# Mutations in a minibinder against an HTH lysR-type domain

A tyrosine on a helix of the target, an HTH lysR-type domain-containing protein from Pseudomonadota, is the landmark of this binding site. Its ring offers a broad surface for packing and its hydroxyl a partner for hydrogen bonds. The binder is an 87-residue miniprotein. Every structure and outcome described here is computed, and none comes from a binding experiment.

Target sequence: MKPPKLRLKLTFDSGLTVGPGKADLLQGIAAEGSISAAGRRMKMSYKRAWMLVEEMNAVFEAPLVESSRGGASGGGARLTATGEAVLAHYRRLEAITLEQGASEIAGITQLLKPQAD

Starting binder sequence: SEPVISKEVLEKLLSLLEKSKTSPEALKKFEKAFDELADAVDKNSKSMSEEEKEKYAELHHLFMAIFRKGTPEAREKLIEYLKKLLQ

This is the structural model for those sequences.
């Protein structure tokens, strides 16, 4: 049996969510240097990738992503210090949950019906 | 050299955007065509002139306005700009 996938989502009173989709997009921007390239690797449309970046940039104390030409797309994007911090906190939370929650995950797994095949 | 924002690309975007007024399928094709332009710009940005980069920045802003606002006015502004570029 494969271990379950953790899809952890923080939901704030404002309605903001931070989950694996936004975290993966931030990580992809850091790796690719481009919002469009990061979105493409996730099979995410140009429109969707940019809307997520704009949503995140509007709600944190400082923008998470900087792009060249004041929002013009096509290349030249990177995480700000705030964006790197958000990504790092989220990944540490995932790691803590998997490590310290392993017995709880196993407990739930043990209550599943046996899988055919 | 061959421009990244070619006449053919602009004509395709305009045609699909005009059809999108009455066709959700045309809107999806328009979005995909814009994705393809964005990919081409991403791969070729170093060879683009400053004029071409400015055109793309405006296309980007007008494209995003369609989906942020969802108004017929936002769509018409992009249609008008595409027509201007094709003159």
């Amino acid at each position: 049996m494969k271990p379950p996938k953790l899809r952890l989502k923080l939901t704030f009173d404002s309605g903001l969510t931070v989950g694996p989709g936004k975290a993966d997009l931030l990580q992809g921007i850091a790796a690719e240097g481009s919002i469009s390239a990061a979105g493409r690797r996730m099979k995410m449309s140009y429109k969707r990738a940019w809307m997520l970046v704009e949503e995140m940039n509007a709600v944190f104390e400082a923008p998470l992503v900087e792009s060249s030409r004041g929002g013009a797309s096509g290349g030249g994007a990177r995480l700000t210090a705030t964006g790197e911090a958000v990504l790092a906190h989220y990944r540490r939370l995932e790691a803590i949950t998997l490590e310290q929650g392993a017995s709880e995950i196993a407990g739930i797994t043990q209550l599943l019906k046996p899988q055919a095949d | 050299s061959e421009p990244v924002i070619s006449k053919e690309v602009l004509e395709k975007l305009l045609s699909l955007l005009e059809k999108s007024k009455t066709s959700p399928e045309a809107l999806k094709k328009f979005e995909k065509a814009f994705d393809e332009l964005a990919d081409a710009v991403d791969k070729n940005s170093k060879s683009m002139s400053e004029e071409e980069k400015e055109k793309y920045a405006e296309l980007h802003h007008l494209f995003m306005a369609i989906f942020r606002k969802g108004t017929p006015e936002a769509r018409e502004k992009l249609i008008e700009y595409l027509k201007k570029l094709l003159q």

The tyrosine is target Y46, and its helix also presents K47, W50, M51 and E54. Target R40 lies on another helix, and a nearby target loop runs from R69 through A72, S73 and G74. The binder meets this surface with its helices 2 and 3. Below, target residues are always labelled as such, and all others belong to the binder. Each candidate is made from the best design so far and compared with it.

## Candidate 1: H60->R and F67->T

Both mutations fall on helix 3. H60 hydrogen-bonds to target Y46 and lies against target Y46, W50 and A72, while F67 rests on target K47.

Predicted affinity falls steeply, and the starting design is kept. The candidate cannot be placed on the target with confidence. Arginine may be too long for the histidine's niche and threonine too short to cover the lysine, but their effects cannot be separated.

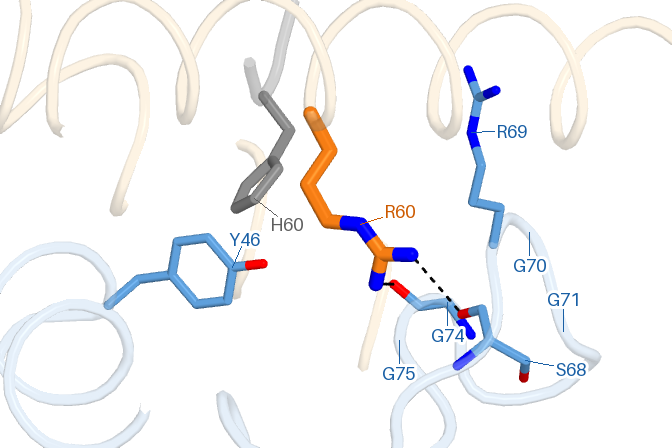
H60->R near target Y46 and the target loop from S68 to G75, with the old side chain in gray, the new one in orange and target residues in blue. These views use one predicted model apiece and draw its polar contacts as dashes; the text counts only contacts that most of the models share.

## Candidate 2: D35->E and E50->K

D35, on helix 2, touches target Y46 and hydrogen-bonds to its backbone. E50, on helix 3, forms a salt bridge with target R69.

The pair comes out far behind in the prediction and is dropped. E35 still touches target Y46 but lacks the backbone bond, and K50 finds no lasting partner. The extra methylene probably misplaces the carboxylate, while the charge reversal removes an attraction to the arginine. Either could account for the loss.

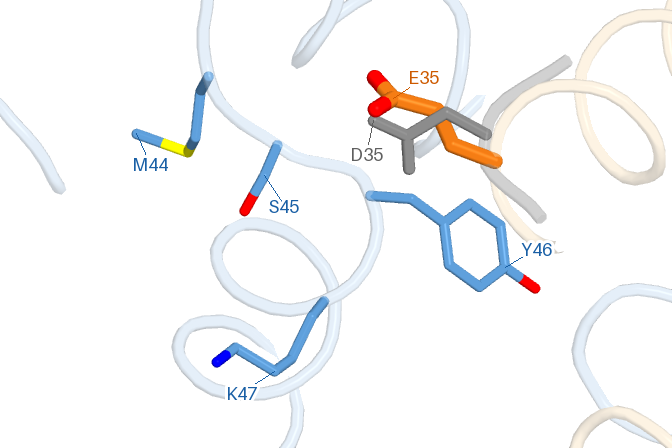
D35->E beside target M44, S45, Y46 and K47.

## Candidate 3: E50->F and H60->S

Phenylalanine replaces the glutamate paired with target R69, and serine replaces the histidine nestled among target Y46, W50 and A72.

This candidate underperforms badly in silico, so neither mutation is retained. The binder shifts: F50 lies against target G71 and A72, and S60 only grazes target Y46. H61 gains a hydrogen bond to target R69, but Y56 loses its bond to target Y46. The new contacts apparently cannot replace the salt bridge and the hydrogen bonds around the tyrosine.

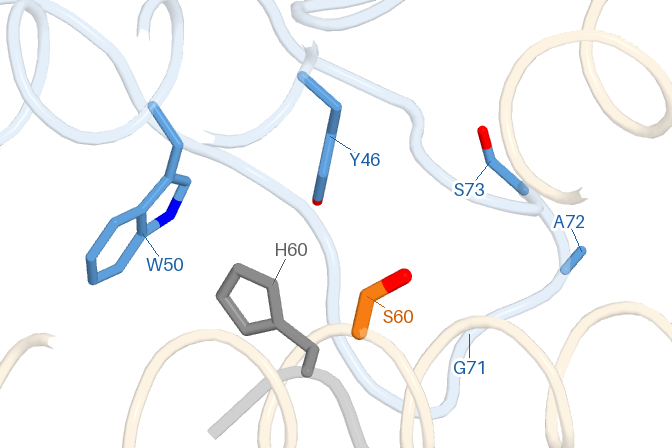
H60->S with target Y46, W50, G71, A72 and S73.

## Candidate 4: E31->Y and F63->Y

E31, on helix 2, lies along target K47 and forms a salt bridge with it. F63, on helix 3, contacts target Y46 and K47.

Predicted affinity is much lower, and the starting design stays. Both tyrosines keep the packing partners of the residues they replace, but the salt bridge is gone. The lost charge pair is a plausible cause, although the added hydroxyl at position 63 may also be costly.

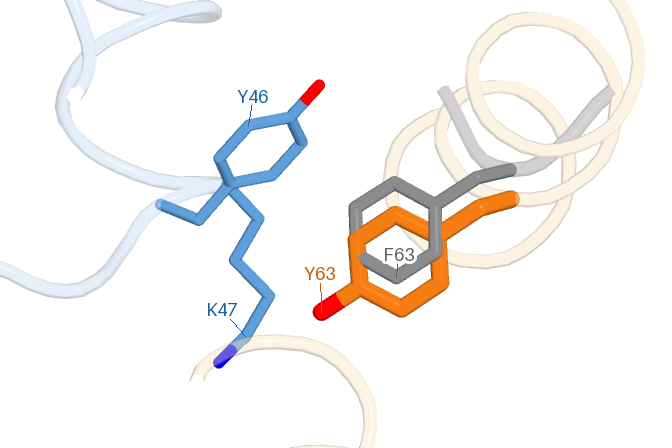
F63->Y next to target Y46 and K47.

## Candidate 5: H60->N

Asparagine alone replaces H60, the hydrogen-bond partner of target Y46 and neighbor of target W50 and A72.

The mutation lands far behind in the prediction and is discarded. No reliable binding arrangement emerges. Asparagine can form hydrogen bonds much as histidine does, which suggests that polarity is not enough and that the ring's shape and reach matter too.

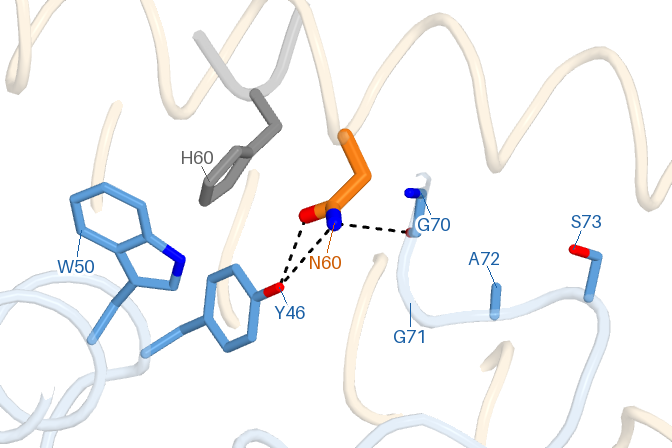
H60->N among target Y46, W50 and the target loop from G70 to S73.

## Candidate 6: M64->F and R68->H

On helix 3, M64 rests against target W50 and M51, and R68 forms a salt bridge with target E54.

Predicted affinity rises, and this candidate becomes the best design so far. F64 retains the methionine's partners and also reaches target Y46 and K47, while H68 hydrogen-bonds to target E54. Elsewhere, D42 comes against target S36, Y56 loses its hydrogen bond to target Y46, and F63 loses contact with that tyrosine. A broad, rigid ring plausibly fills this largely nonpolar patch better, though this comparison cannot divide the credit between the mutations.

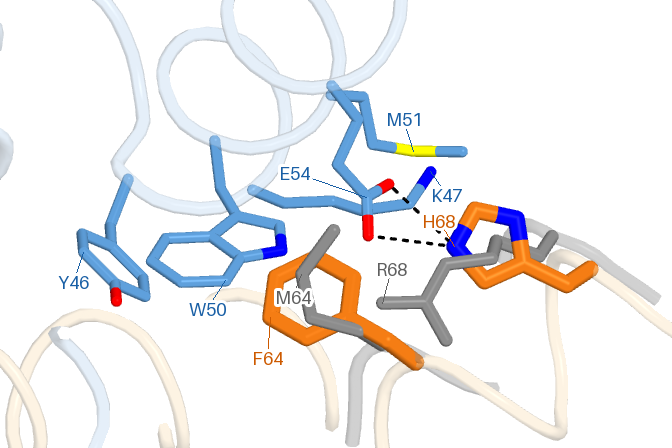
M64->F and R68->H facing target Y46, K47, W50, M51 and E54.

## Candidate 7: E31->R and F63->H

E31 is the salt-bridge partner of target K47, and F63 now touches only that same lysine.

In silico, the candidate underperforms by a wide margin and is set aside. The binder repositions, with R31 pairing with target E54 and H63 meeting target W50. On helix 2, F34 and D35 lose their packing against target Y46. Repulsion between arginine and the target lysine may drive the shift, but the more polar ring at position 63 could contribute.

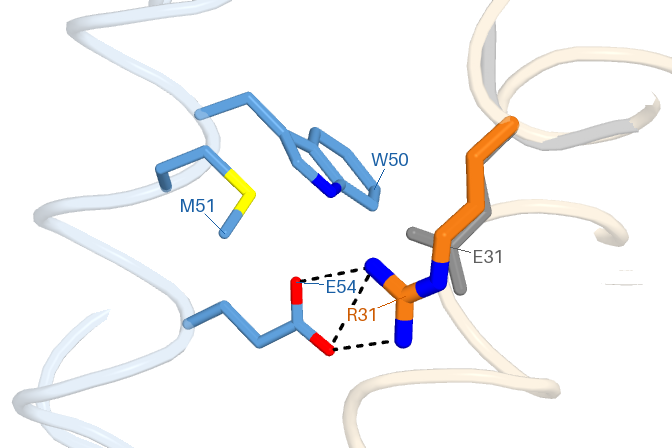
E31->R with target W50, M51 and E54, the old binder being overlaid on the candidate's pose.

## Candidate 8: F64->M

F64, which spans target Y46, K47, W50 and M51, reverts to methionine while H68 stays in place.

Predicted affinity is lower, so F64 is kept. M64 touches only target W50. Y56 and F63 recover their earlier contacts with target Y46, and H68 meets target M51, without making up the difference. This reversion isolates position 64 and supports the idea that the ring's wider coverage is useful. It does not establish whether H68 improves on arginine.

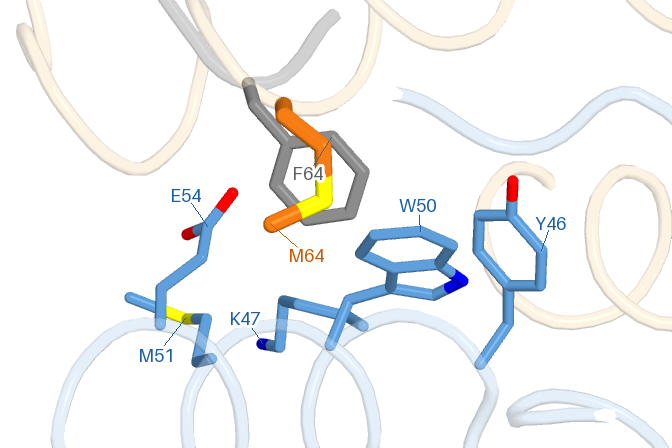
F64->M beside target Y46, K47, W50, M51 and E54.

## Candidate 9: I66->M

I66 sits on helix 3 and has no persistent contact with the target.

Predicted affinity is essentially unchanged, and I66 is retained. M66 likewise stays clear of the target, although Y56 loses its contact with target A72. Exchanging nonpolar side chains away from the binding face probably changes little that the target encounters.

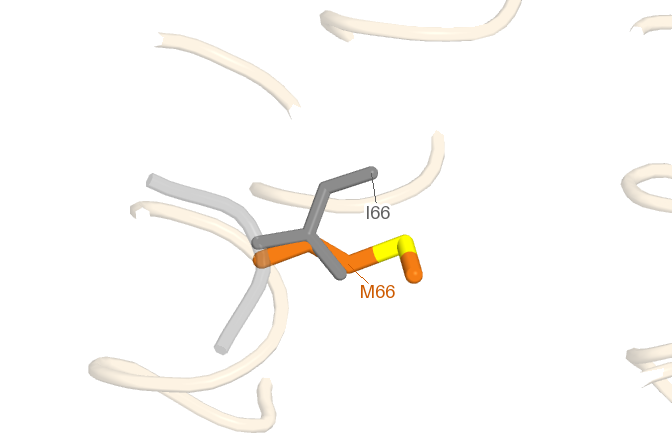
I66->M, with no target residue near enough to be drawn.

## Candidate 10: F34->I

F34, on helix 2, sits against target Y46. Isoleucine is also hydrophobic, but smaller and branched near the backbone.

Predicted affinity drops sharply, and the mutation is not carried forward. The modelled complex is too uncertain to assign contacts. Isoleucine may lack the reach and flat face needed beside the tyrosine, or it may disturb the binder's own packing.

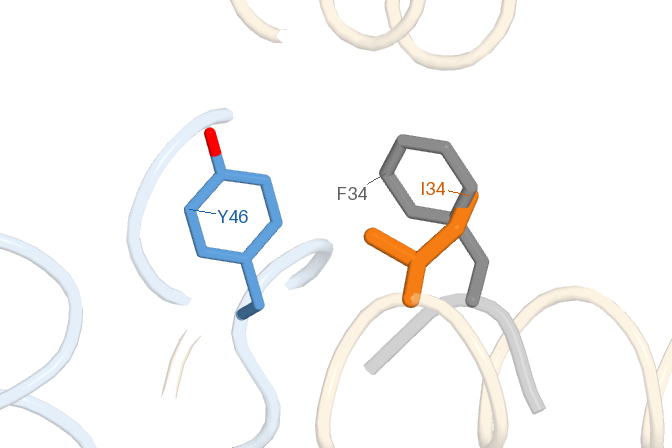
F34->I next to target Y46.

## Candidate 11: A38->S and E50->F

A38, a turn along helix 2 from F34, touches target Y46 with its methyl group. E50 pairs with target R69.

The best design so far stands, as this pair comes out well behind in the prediction, with no dependable placement on the target. A hydroxyl may be unwelcome in the close contact at position 38. However, E50->F also featured in candidate 3, so the serine cannot be blamed alone.

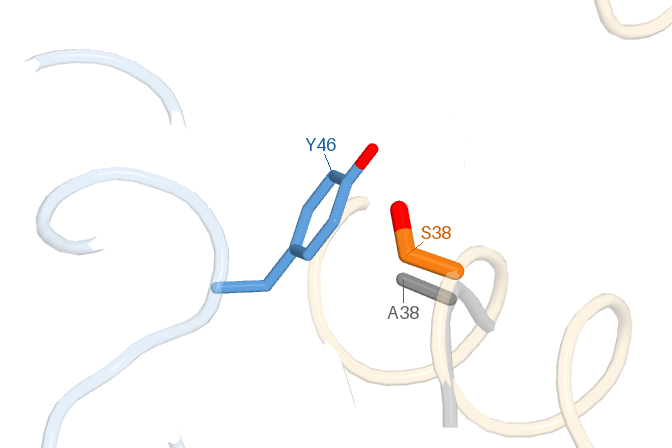
A38->S beside target Y46.

## Candidate 12: H60->F

H60 still hydrogen-bonds to target Y46 and contacts target W50 and A72. Phenylalanine keeps a ring at this position but has no polar atoms in its side chain.

Predicted affinity is far lower, and H60 stays. The prediction yields no trustworthy complex. Together with the asparagine result, this suggests that the niche needs both a compact ring and hydrogen bonding, a combination that arginine and serine also lack.

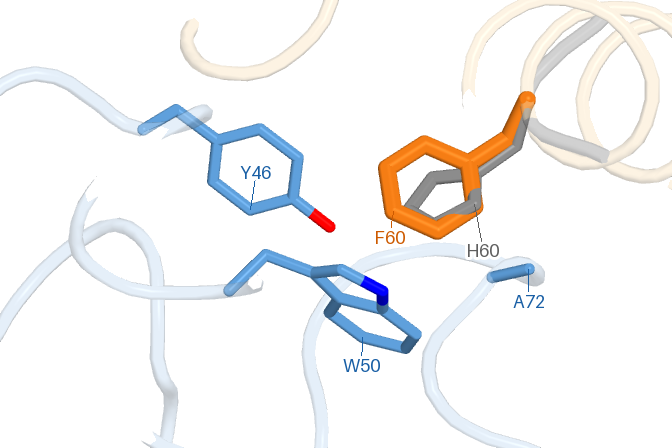
H60->F with target Y46, W50 and A72, overlaid on the earlier design's pose.

## Candidate 13: E31->I

Isoleucine replaces E31, which both lies along target K47 and pairs with its charge.

The candidate underperforms heavily in silico and is dropped. Its position on the target is unresolved. Here the glutamate is changed by itself, and the result agrees with the paired tyrosine and arginine mutations: a negative charge beside the lysine appears to matter.

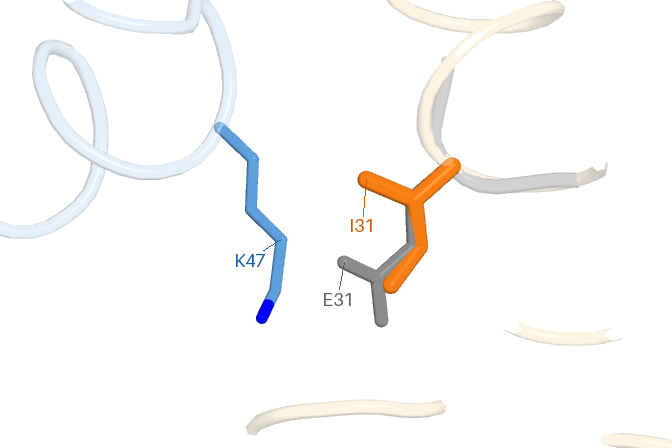
E31->I near target K47, overlaid on the earlier design's pose.

## Candidate 14: D35->W

In the best design so far, D35 touches target S45 and Y46 and hydrogen-bonds to the backbone of target K47.

With tryptophan, predicted affinity falls a long way, so D35 remains. No well-defined binding mode is found. A short carboxylate is well suited to accepting a bond from backbone amides at the start of a helix. The bulky indole cannot do so, and the longer glutamate of candidate 2 also lost its backbone bond.

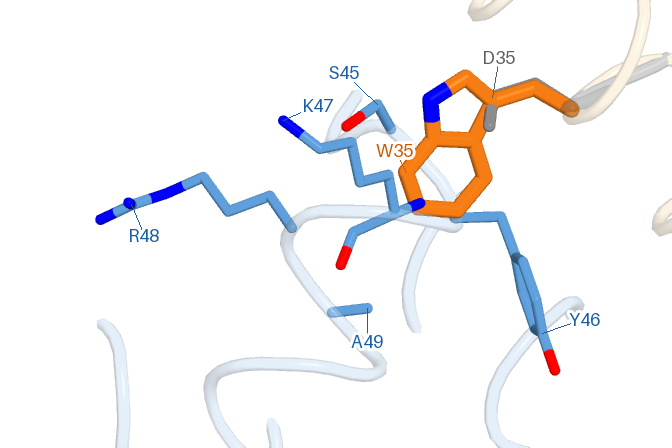
D35->W beside target S45 through A49, overlaid on the earlier design's pose.

## Candidate 15: F67->K

F67, whose ring rests on target K47, is changed to lysine.

This mutation comes out far behind in the prediction and is not kept. The binder has no convincing docked position. The ring probably covers the nonpolar stem of the target lysine, which neither a second positive side chain nor the small threonine of candidate 1 would do well.

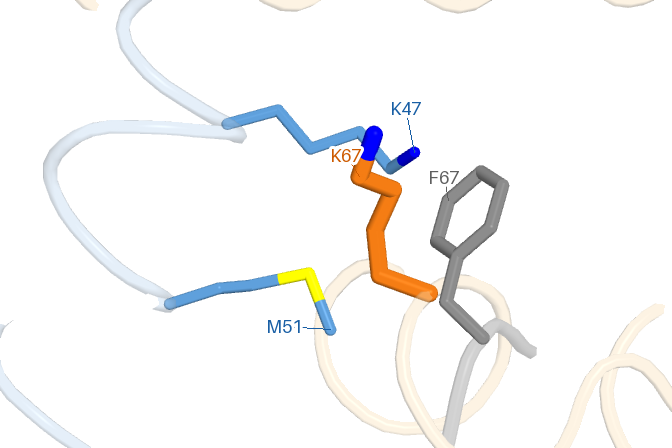
F67->K near target K47 and M51, overlaid on the earlier design's pose.

## Candidate 16: D39->Y

D39, on helix 2, lies against target R40 and forms a salt bridge with it.

The candidate outperforms the best design so far in silico and takes its place. Y39 rests against target R40, and D35 gains a salt bridge to that arginine, while D42 loses its own. K43 no longer sits near the arginine's like charge. An aromatic ring can lie favorably along an arginine, and with D35 supplying the negative charge, the target residue plausibly gains both kinds of partner.

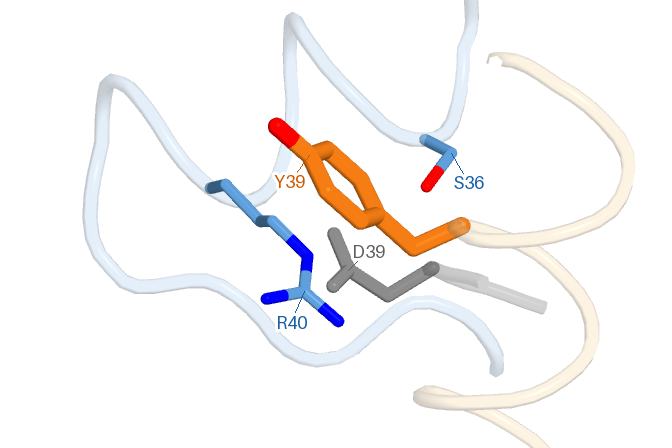
D39->Y with target S36 and R40.

## Candidate 17: Y39->A and H68->N

Y39 lies against target R40, and H68 hydrogen-bonds to target E54. Both are replaced with smaller residues.

Predicted affinity falls, and both mutations are discarded. A39 only brushes target S36 and R40, and N68 makes a marginal contact with target M51 in place of the bond to target E54. D35 also loses its salt bridge to target R40. Both side chains seem too short for their former partners, but their shares of the loss are unknown.

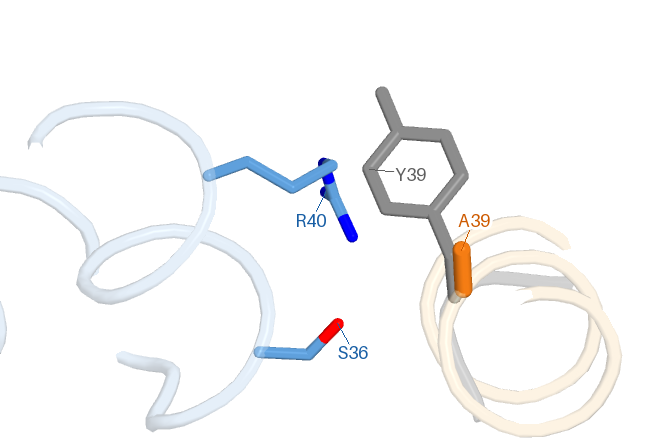
Y39->A with target S36 and R40.

## The resulting design

The best design overall is candidate 16, which carries D39->Y, M64->F and R68->H. Its predicted affinity is higher than that of the starting design, and its interface is modelled with confidence.

Final binder sequence: SEPVISKEVLEKLLSLLEKSKTSPEALKKFEKAFDELAYAVDKNSKSMSEEEKEKYAELHHLFFAIFHKGTPEAREKLIEYLKKLLQ

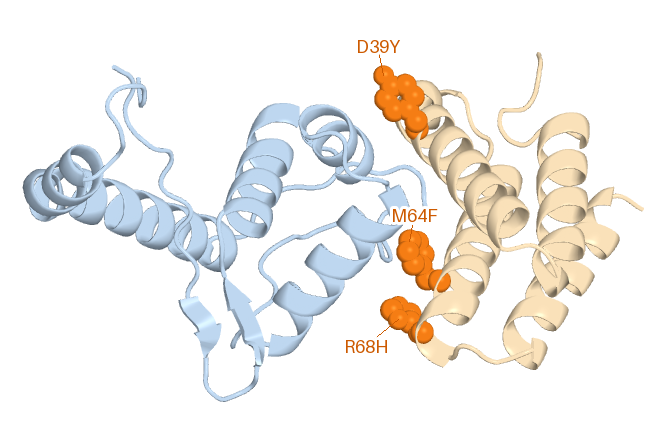
The final complex, with the target in pale blue, the binder in pale orange and the side chains that differ from the start as orange spheres.

## What the predictions favor at this site

The predictions favor a binder that encloses target Y46, using an aromatic ring at position 34, alanine at 38, a short aspartate at 35 for the backbone hydrogen bond, and histidine at 60 for both bonding and packing. Phenylalanine at 64 extends this cluster to target W50 and M51. Target K47 is best served by glutamate at 31 and aromatic rings at 63 and 67. At the edges, tyrosine at 39 suits target R40, and histidine at 68 provides a bond to target E54. The preferences at 38, 63 and 68 are less certain, because those positions change only alongside others.

The predictions argue against removing the charge at 31, adding bulk at 35, placing a positive side chain at 67, or trading the rings at 34, 60 and 64 for merely similar residues. Salt bridges need to be judged individually: the one to target K47 appears important, whereas the one from position 39 can give way to an aromatic contact when another aspartate takes over the pairing.